The target is a sterol-binding protein from Alphaproteobacteria.

Target sequence: MGVQEIADKISARVASAGFDRSVKFDTGNDGVIVIDGSDVSTTDAPADCTIKLSLDDLESLIAGDLNPTMAFMSGKIKVEGDMSVAMALSQLIG

Starting minibinder sequence: SEEELEKKVDEILEKAEYEGVSDEIKEKIKEELLELAKKYGPEILDFFLYLASRPDYTSRVKLISEENGVKVYELSFESKEGEKVILKFPFKEN

Co-folded model of the target and the binder:
């Protein structure tokens, strides 16, 4: 699954539930997904919270196949910034 | 259990360095962390305790703003490499 397809899935979830902060998923050379309010983009921009992970791990996370806490403890994801934003987003994804 | 949640919160707050934070404010922050665990799931305390327990992270609580009768305290977890995870706690004053 490519980054644009993942972005489209997130957009559907954010549009139905609403989100008014900004989060960035940073998959390195595979690209970024920036969620700002109800807008989802693959153009890099600043965000309130940045989550660094592989594209494969992002796909697993969105599918509900990767536990976020376990992923962080195993080093699969790194989080920087306002954690309250990440917690709010996890309610929409998970 | 609630007893286990309180133990985790106590341990998180015990490991933090405090700058100008009264015991009263520390108790308010404890209550807010318990409410976050109820709202977003208890595993978020495992995440914060993990950060607080790592030797390469420093935990701090400090007052960061004071406007219109609202004091905002920040709990931060900062790595030696400069990565910083934060939570903000606004408290109203009469």
């Amino acid at each position: 699954m490519g980054v644009q397809e993942i972005a489209d899935k997130i957009s559907a979830r954010v549009a139905s539930a609403g989100f008014d902060r900004s989060v960035k998923f940073d998959t390195g050379n595979d690209g970024v997904i920036v969620i700002d309010g109800s807008d989802v983009s693959t153009t890099d921009a600043p965000a309130d919270c940045t989550i660094k992970l592989s594209l494969d791990d992002l796909e697993s996370l969105i599918a509900g196949d990767l536990n976020p806490t376990m992923a962080f403890m195993s080093g699969k994801i790194k989080v920087e910034g306002d954690m309250s934003v990440a917690m709010a987003l996890s309610q929409l994804i998970g | 259990s609630e007893e286990e949640l309180e133990k985790k919160v106590d341990e998180i707050l015990e490991k933090a360095e405090y700058e100008g934070v009264s015991d009263e404010i520390k108790e308010k922050i404890k209550e807010e962390l318990l409410e976050l665990a109820k709202k977003y799931g208890p595993e978020i305390l495992d995440f914060f305790l993990y950060l607080a327990s790592r030797p390469d992270y420093t935990s701090r609580v400090k007052l960061i703003s004071e406007e219109n009768g609202v004091k905002v305290y920040e709990l931060s977890f900062e790595s030696k490499e400069g990565e910083k995870v934060i939570l903000k706690f606004p408290f109203k004053e009469n």

All structures and binding effects described here are computed predictions, not experimental measurements.

## Mutant 1: Y40L and F48M

True or false: with Y40L and F48M, the binder would outperform the starting design, our first reference.

Prediction: False, the two would roughly tie. On the binder's second helix, Leu40 rests against the target's Met87 and Gln91, as tyrosine does. On its third helix, Met48 keeps phenylalanine's contact with target Met83. Binder Ile44 also picks up Met83, while binder Leu36 lets go of Met87. These hydrophobic swaps seem merely to redistribute the packing, and a tie leaves the reference unchanged.

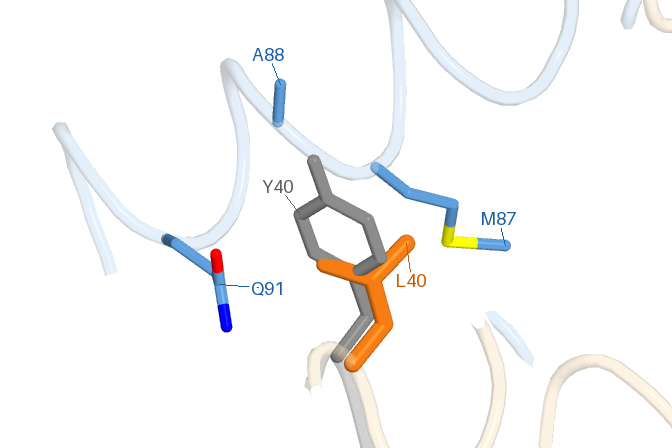
Y40L beside target Met87, Ala88 and Gln91, with the old side chain gray, the new one orange and target residues blue. Each close-up shows one of several predicted models, with close polar atoms joined by dashes; a bond that most other predictions lack is treated as absent in the text.

## Mutant 2: V85E and L87F

Does the mutant with V85E and L87F hold the target more tightly?

Prediction: Seemingly not; its grip loosens greatly. In the reference, both positions on the binder's fourth strand touch target Met83, and Leu87 also meets target Ser84. The mutant cannot be placed reliably on the target. A charge beside methionine or an oversized ring could be responsible.

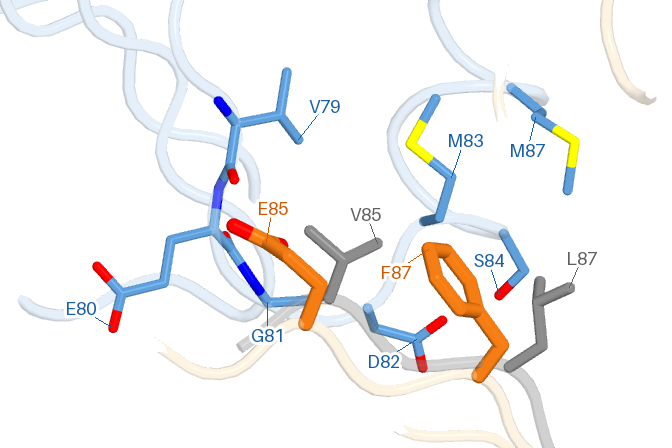
V85E and L87F overlaid on the reference pose, near target Met83, Ser84 and Met87.

## Mutant 3: Y40L and I86Y

Do Y40L and I86Y make this a better binder?

Prediction: No, it is about the same. Leu40 again preserves the contacts with target Met87 and Gln91. On the fourth strand, position 86 hydrogen-bonds backbone to backbone with target Gly81 and Met83. Tyrosine keeps those bonds and isoleucine's contact with target Asp82, and also lies against Gly81, without a net benefit in this pairing.

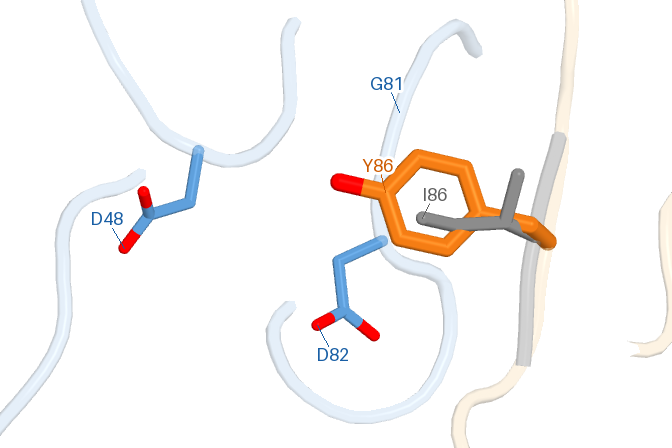
I86Y with target Asp48, Gly81 and Asp82.

## Mutant 4: E43Y

True or false: the E43Y mutant would bind better than the reference.

Prediction: False, they would be about level. Glu43, on the binder's third helix, sits against target Thr69, which tyrosine only grazes. The larger ring apparently finds little extra surface to cover.

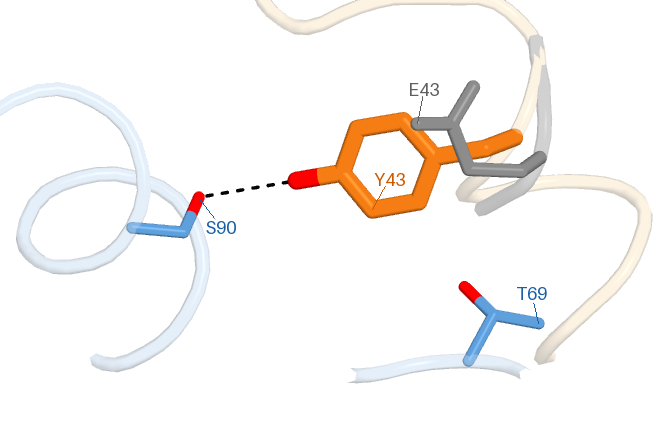
E43Y with target Thr69 and Ser90.

## Mutant 5: L36K

Does L36K tighten the binder's hold?

Prediction: Seemingly not; its grip stays similar. Leu36, on the second helix, touches target Met87, whereas lysine hardly reaches it. Giving up most of that contact at no clear cost suggests that leucine contributes little here.

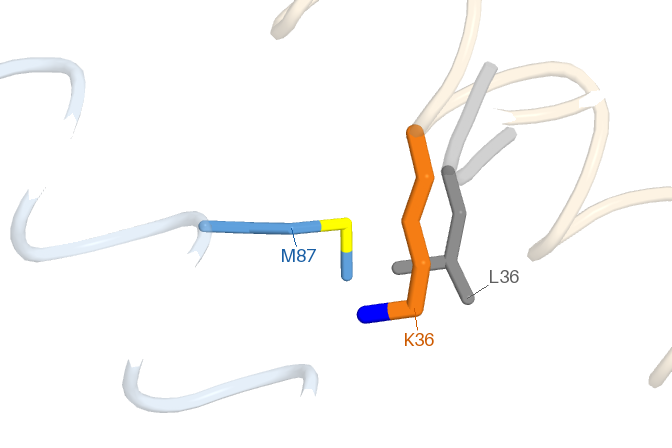
L36K beside target Met87.

## Mutant 6: K39L and L87G

Do K39L and L87G improve the binder?

Prediction: No, they make it worse. In the reference, the backbone of Lys39 on the second helix hydrogen-bonds to target Gln91, and binder Leu87 covers target Met83 and Ser84. The mutant's placement is too uncertain to read contacts from. Glycine removes a hydrophobic side chain and tends to destabilize strands, a plausible cause, though K39L may contribute.

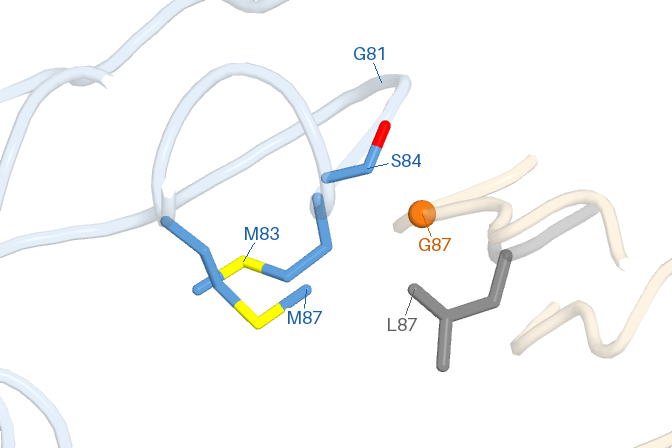
L87G overlaid on the reference pose, with target Gly81, Met83, Ser84 and Met87.

## Mutant 7: F47H

True or false: F47H would give the binder an edge over the reference.

Prediction: False, it would be close to a tie. Like phenylalanine, histidine at this third-helix position touches target Phe72 and Met83. It also reaches and hydrogen-bonds to target Thr69, while binder Glu83 gains contact with target Glu80. The cost of partly burying a polar ring may cancel the new bond's benefit.

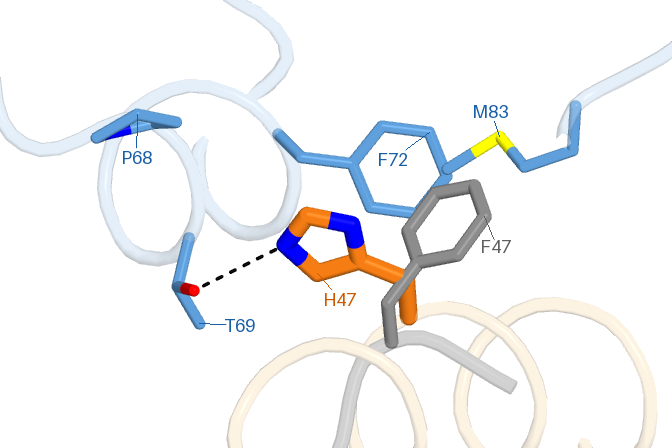
F47H among target Pro68, Thr69, Phe72 and Met83.

## Mutant 8: I86F

Does the I86F mutant hold on more tightly?

Prediction: Seemingly yes, and it becomes the reference. Phe86 retains the backbone bonds to target Gly81 and Met83 and the contact with Asp82, and adds packing against Gly81. Glycine leaves its backbone exposed, which probably suits a flat, nonpolar ring. Tyrosine makes the same contacts in mutant 3 without a gain, so its hydroxyl or the accompanying Y40L may matter.

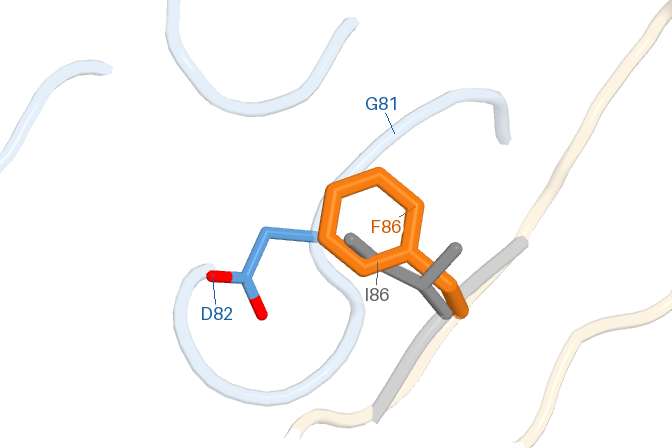
I86F beside target Gly81 and Asp82.

## Mutant 9: F86V

Does F86V make the new reference a better binder?

Prediction: No, a worse one. Valine keeps the backbone bonds and still touches target Asp82, but no longer covers Gly81. Although valine generally suits strands, the ring's reach appears to count for more here.

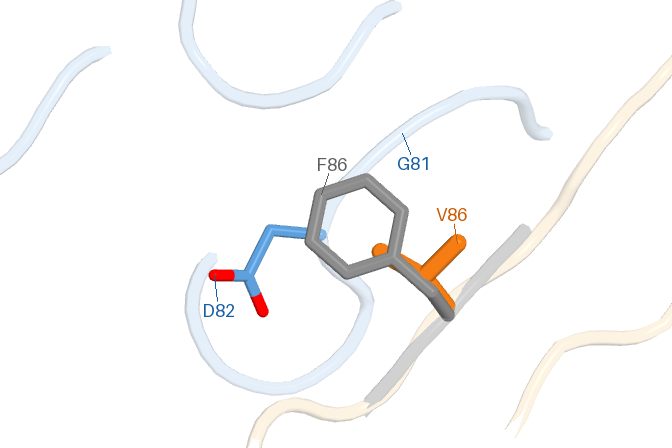
F86V beside target Gly81 and Asp82.

## Mutant 10: F47M

True or false: the F47M mutant would outperform the reference.

Prediction: True, and the change is carried forward. Met47 keeps phenylalanine's contacts with target Phe72 and Met83 and adds Thr69, while binder Phe48 picks up target Met87. A flexible hydrophobic chain may fit this patch better than a rigid ring. Histidine reaches the same residues yet only ties, perhaps because it is polar.

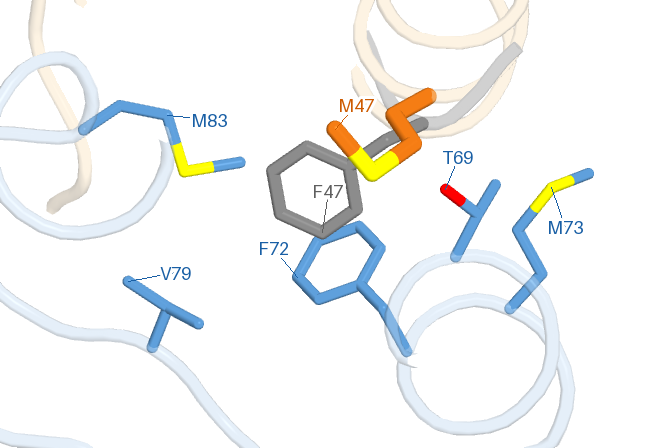
F47M among target Thr69, Phe72, Met73, Val79 and Met83.

## Mutant 11: L36F, I44V and E83V

Do L36F, I44V and E83V together strengthen the binder's grip?

Prediction: Seemingly yes, and all three enter the reference. Phe36 extends leucine's contact with target Met87 to Ser84. Val44, on the third helix, still meets Met87, though binder Phe48 no longer does.

On the fourth strand, Val83 gives up glutamate's salt bridge to target Lys78, but keeps touching target Glu80 without placing a negative charge beside it. Broader packing and reduced repulsion could both help, and no change can be credited alone.

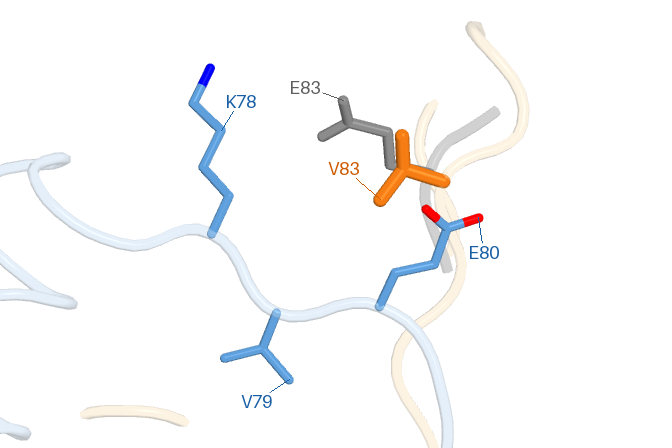
E83V with target Lys78, Val79 and Glu80.

## Mutant 12: F86Q

Is the binder better with F86Q?

Prediction: No, it is far worse. Glutamine preserves the backbone bonds and the packing against target Gly81, but loses Asp82. Binder Tyr50 also loses target Phe72. Reaching Gly81 is apparently not enough, and a broad nonpolar face spanning Gly81 and Asp82 seems to matter.

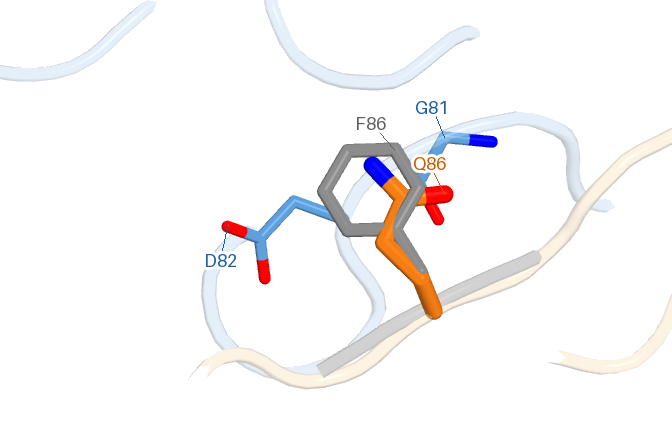
F86Q beside target Gly81 and Asp82.

## Mutant 13: F36N and Y40L

True or false: F36N with Y40L would beat the reference at binding.

Prediction: False, the mutant would fall far behind. Phe36 covers target Ser84 and Met87, whereas asparagine makes no lasting contact. Leu40 keeps target Met87 and Gln91 but misses Ala88, which Tyr40 now touches, and binder Lys39 loses its backbone bond to Gln91. Since Y40L is tolerated in earlier pairings, F36N is the likelier cause, although the reference has since changed.

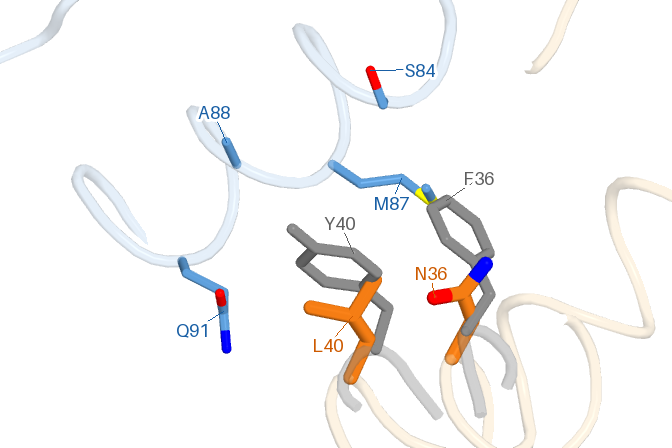
F36N and Y40L with target Ser84, Met87, Ala88 and Gln91.

## Mutant 14: F36V, Y40E and E43Q

Does the binder hold on more firmly with F36V, Y40E and E43Q?

Prediction: Seemingly not; its grip is much weaker. Val36 retains target Met87 but loses Ser84. Glu40 also retains Met87, but trades packing against target Ala88 and Gln91 for a hydrogen bond to Gln91, and the bond from binder Lys39 disappears. Gln43 still touches target Thr69. Stripping both rings from this largely nonpolar patch probably costs more than the new bond returns.

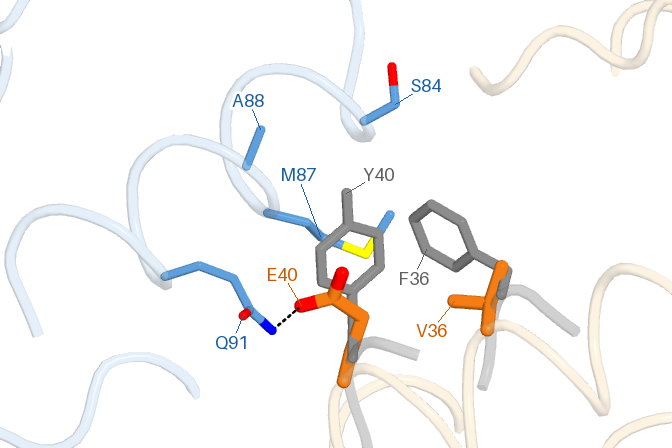
F36V and Y40E with target Ser84, Met87, Ala88 and Gln91.

## Mutant 15: E43Q and V83I

Do E43Q and V83I make a better binder?

Prediction: Yes, and this mutant becomes the reference. Gln43 and Ile83 keep their respective target partners, Thr69 and Glu80, while binder Val85 gains target Val79. The larger isoleucine may settle the strand against the target, or removing the charge at 43 may help. E43Q's presence here also suggests that the other changes drive mutant 14's decline.

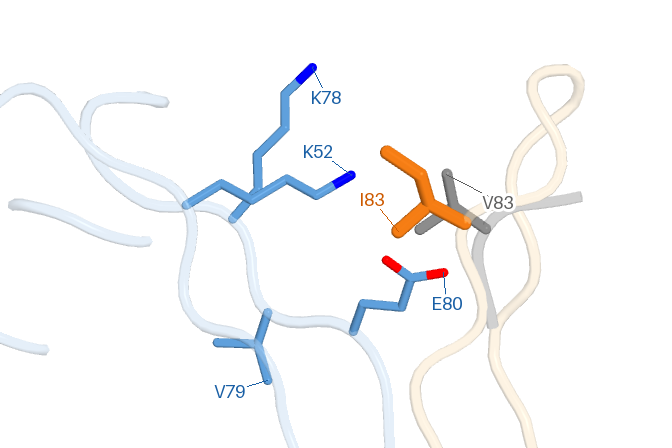
V83I with target Lys52, Lys78, Val79 and Glu80.

## Mutant 16: Y50T and L87S

True or false: a mutant carrying Y50T and L87S would outperform the reference.

Prediction: False, it would underperform. Tyr50, on the third helix, spans target Phe72 and Met73, while threonine reaches only Met73. Unlike leucine, binder Ser87 misses target Ser84 and just brushes Met83. Both smaller, polar side chains cover less hydrophobic surface, and either could explain the drop.

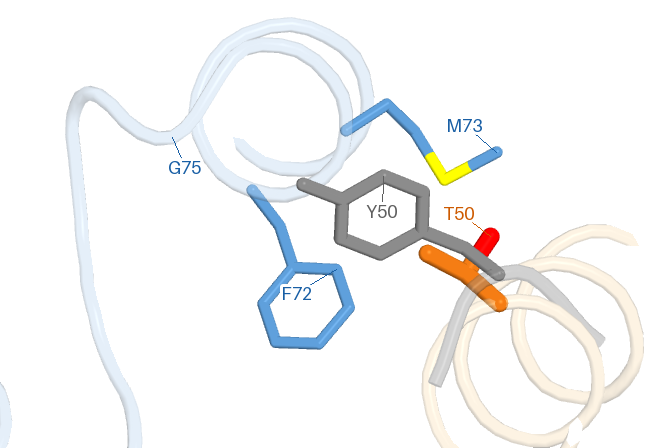
Y50T with target Phe72, Met73 and Gly75.

## Mutant 17: K84Y and F86S

Do K84Y and F86S give a tighter hold?

Prediction: Seemingly not; the grip loosens sharply. Both fourth-strand positions keep their backbone bonds, 84 to target Gly81 and 86 to Gly81 and Met83. Serine, however, loses the ring's packing against Gly81 and Asp82. Binder Val85 also parts from target Val79, and binder Leu87 from Met83. Earlier replacements of Phe86 point to F86S as the main cause, though K84Y is not tested alone.

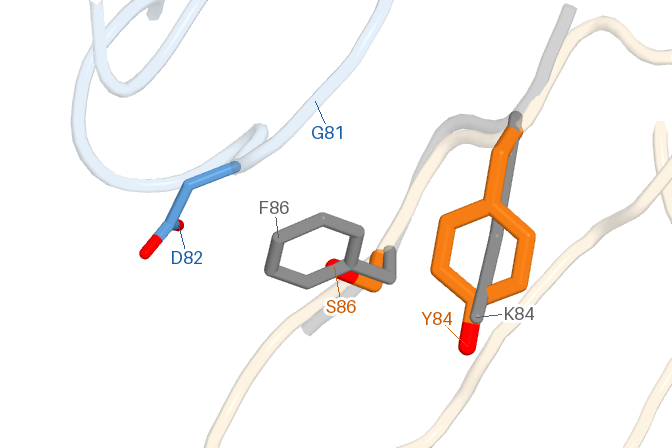
K84Y and F86S with target Gly81 and Asp82.

## Mutant 18: K84H

Does K84H improve binding?

Prediction: No, it makes little difference. Histidine keeps lysine's backbone bond to target Gly81, and binder Ile83 gains contact with target Lys78. Binder position 84 appears to work through its backbone, which would explain the tolerance.

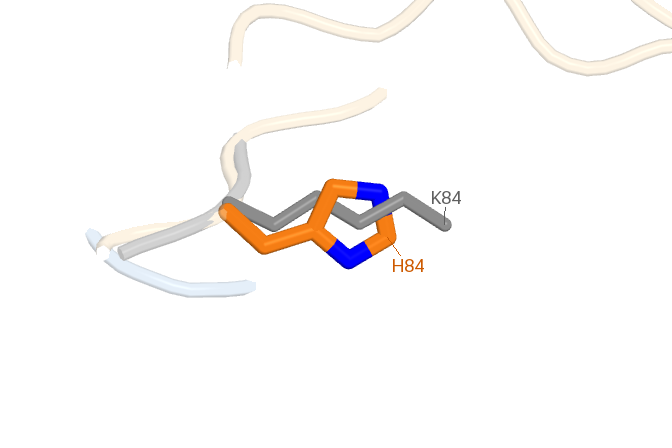
K84H, with no target residue near enough to be drawn.

## What this target wants

The best design is mutant 15, which carries L36F, E43Q, I44V, F47M, E83I and I86F relative to the start. It is predicted to bind far better than the starting design, with a confidently modelled interface.

Final sequence: SEEELEKKVDEILEKAEYEGVSDEIKEKIKEELLEFAKKYGPQVLDMFLYLASRPDYTSRVKLISEENGVKVYELSFESKEGIKVFLKFPFKEN

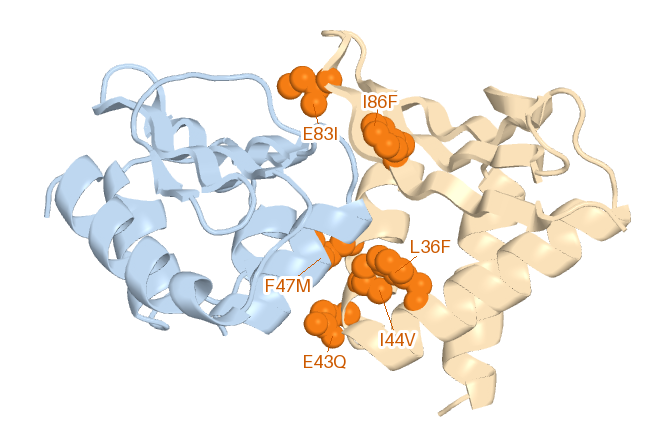
The final complex, with the target pale blue, the binder pale orange and side chains that differ from the start as orange spheres.

The predictions favor a binder strand whose backbone, at positions 84 and 86, pairs with the target's Gly81 to Met83 segment. Phenylalanine is the best residue tried at 86, where it covers target Gly81 and Asp82. Around it, the favored design has hydrophobic Ile83, Val85 and Leu87, with no negative charge at 83 to face target Glu80.

On the binder's helices, the predictions favor flexible, nonpolar Met47 against target Thr69, Phe72 and Met83. They also favor aromatic Phe36 and Tyr40 around target Met87, and Tyr50 over target Phe72 and Met73, though the evidence for these rings comes from combined changes. Binder positions 43 and 84 look more tolerant.

The predictions argue against small or strongly polar replacements for Phe86. With less certainty about individual causes, they also discourage glutamate at binder positions 40 and 85, and shrinking Phe36, Tyr50 or Leu87. An added hydrogen bond does not by itself signal better predicted binding, and intact backbone bonds do not make up for lost nonpolar packing.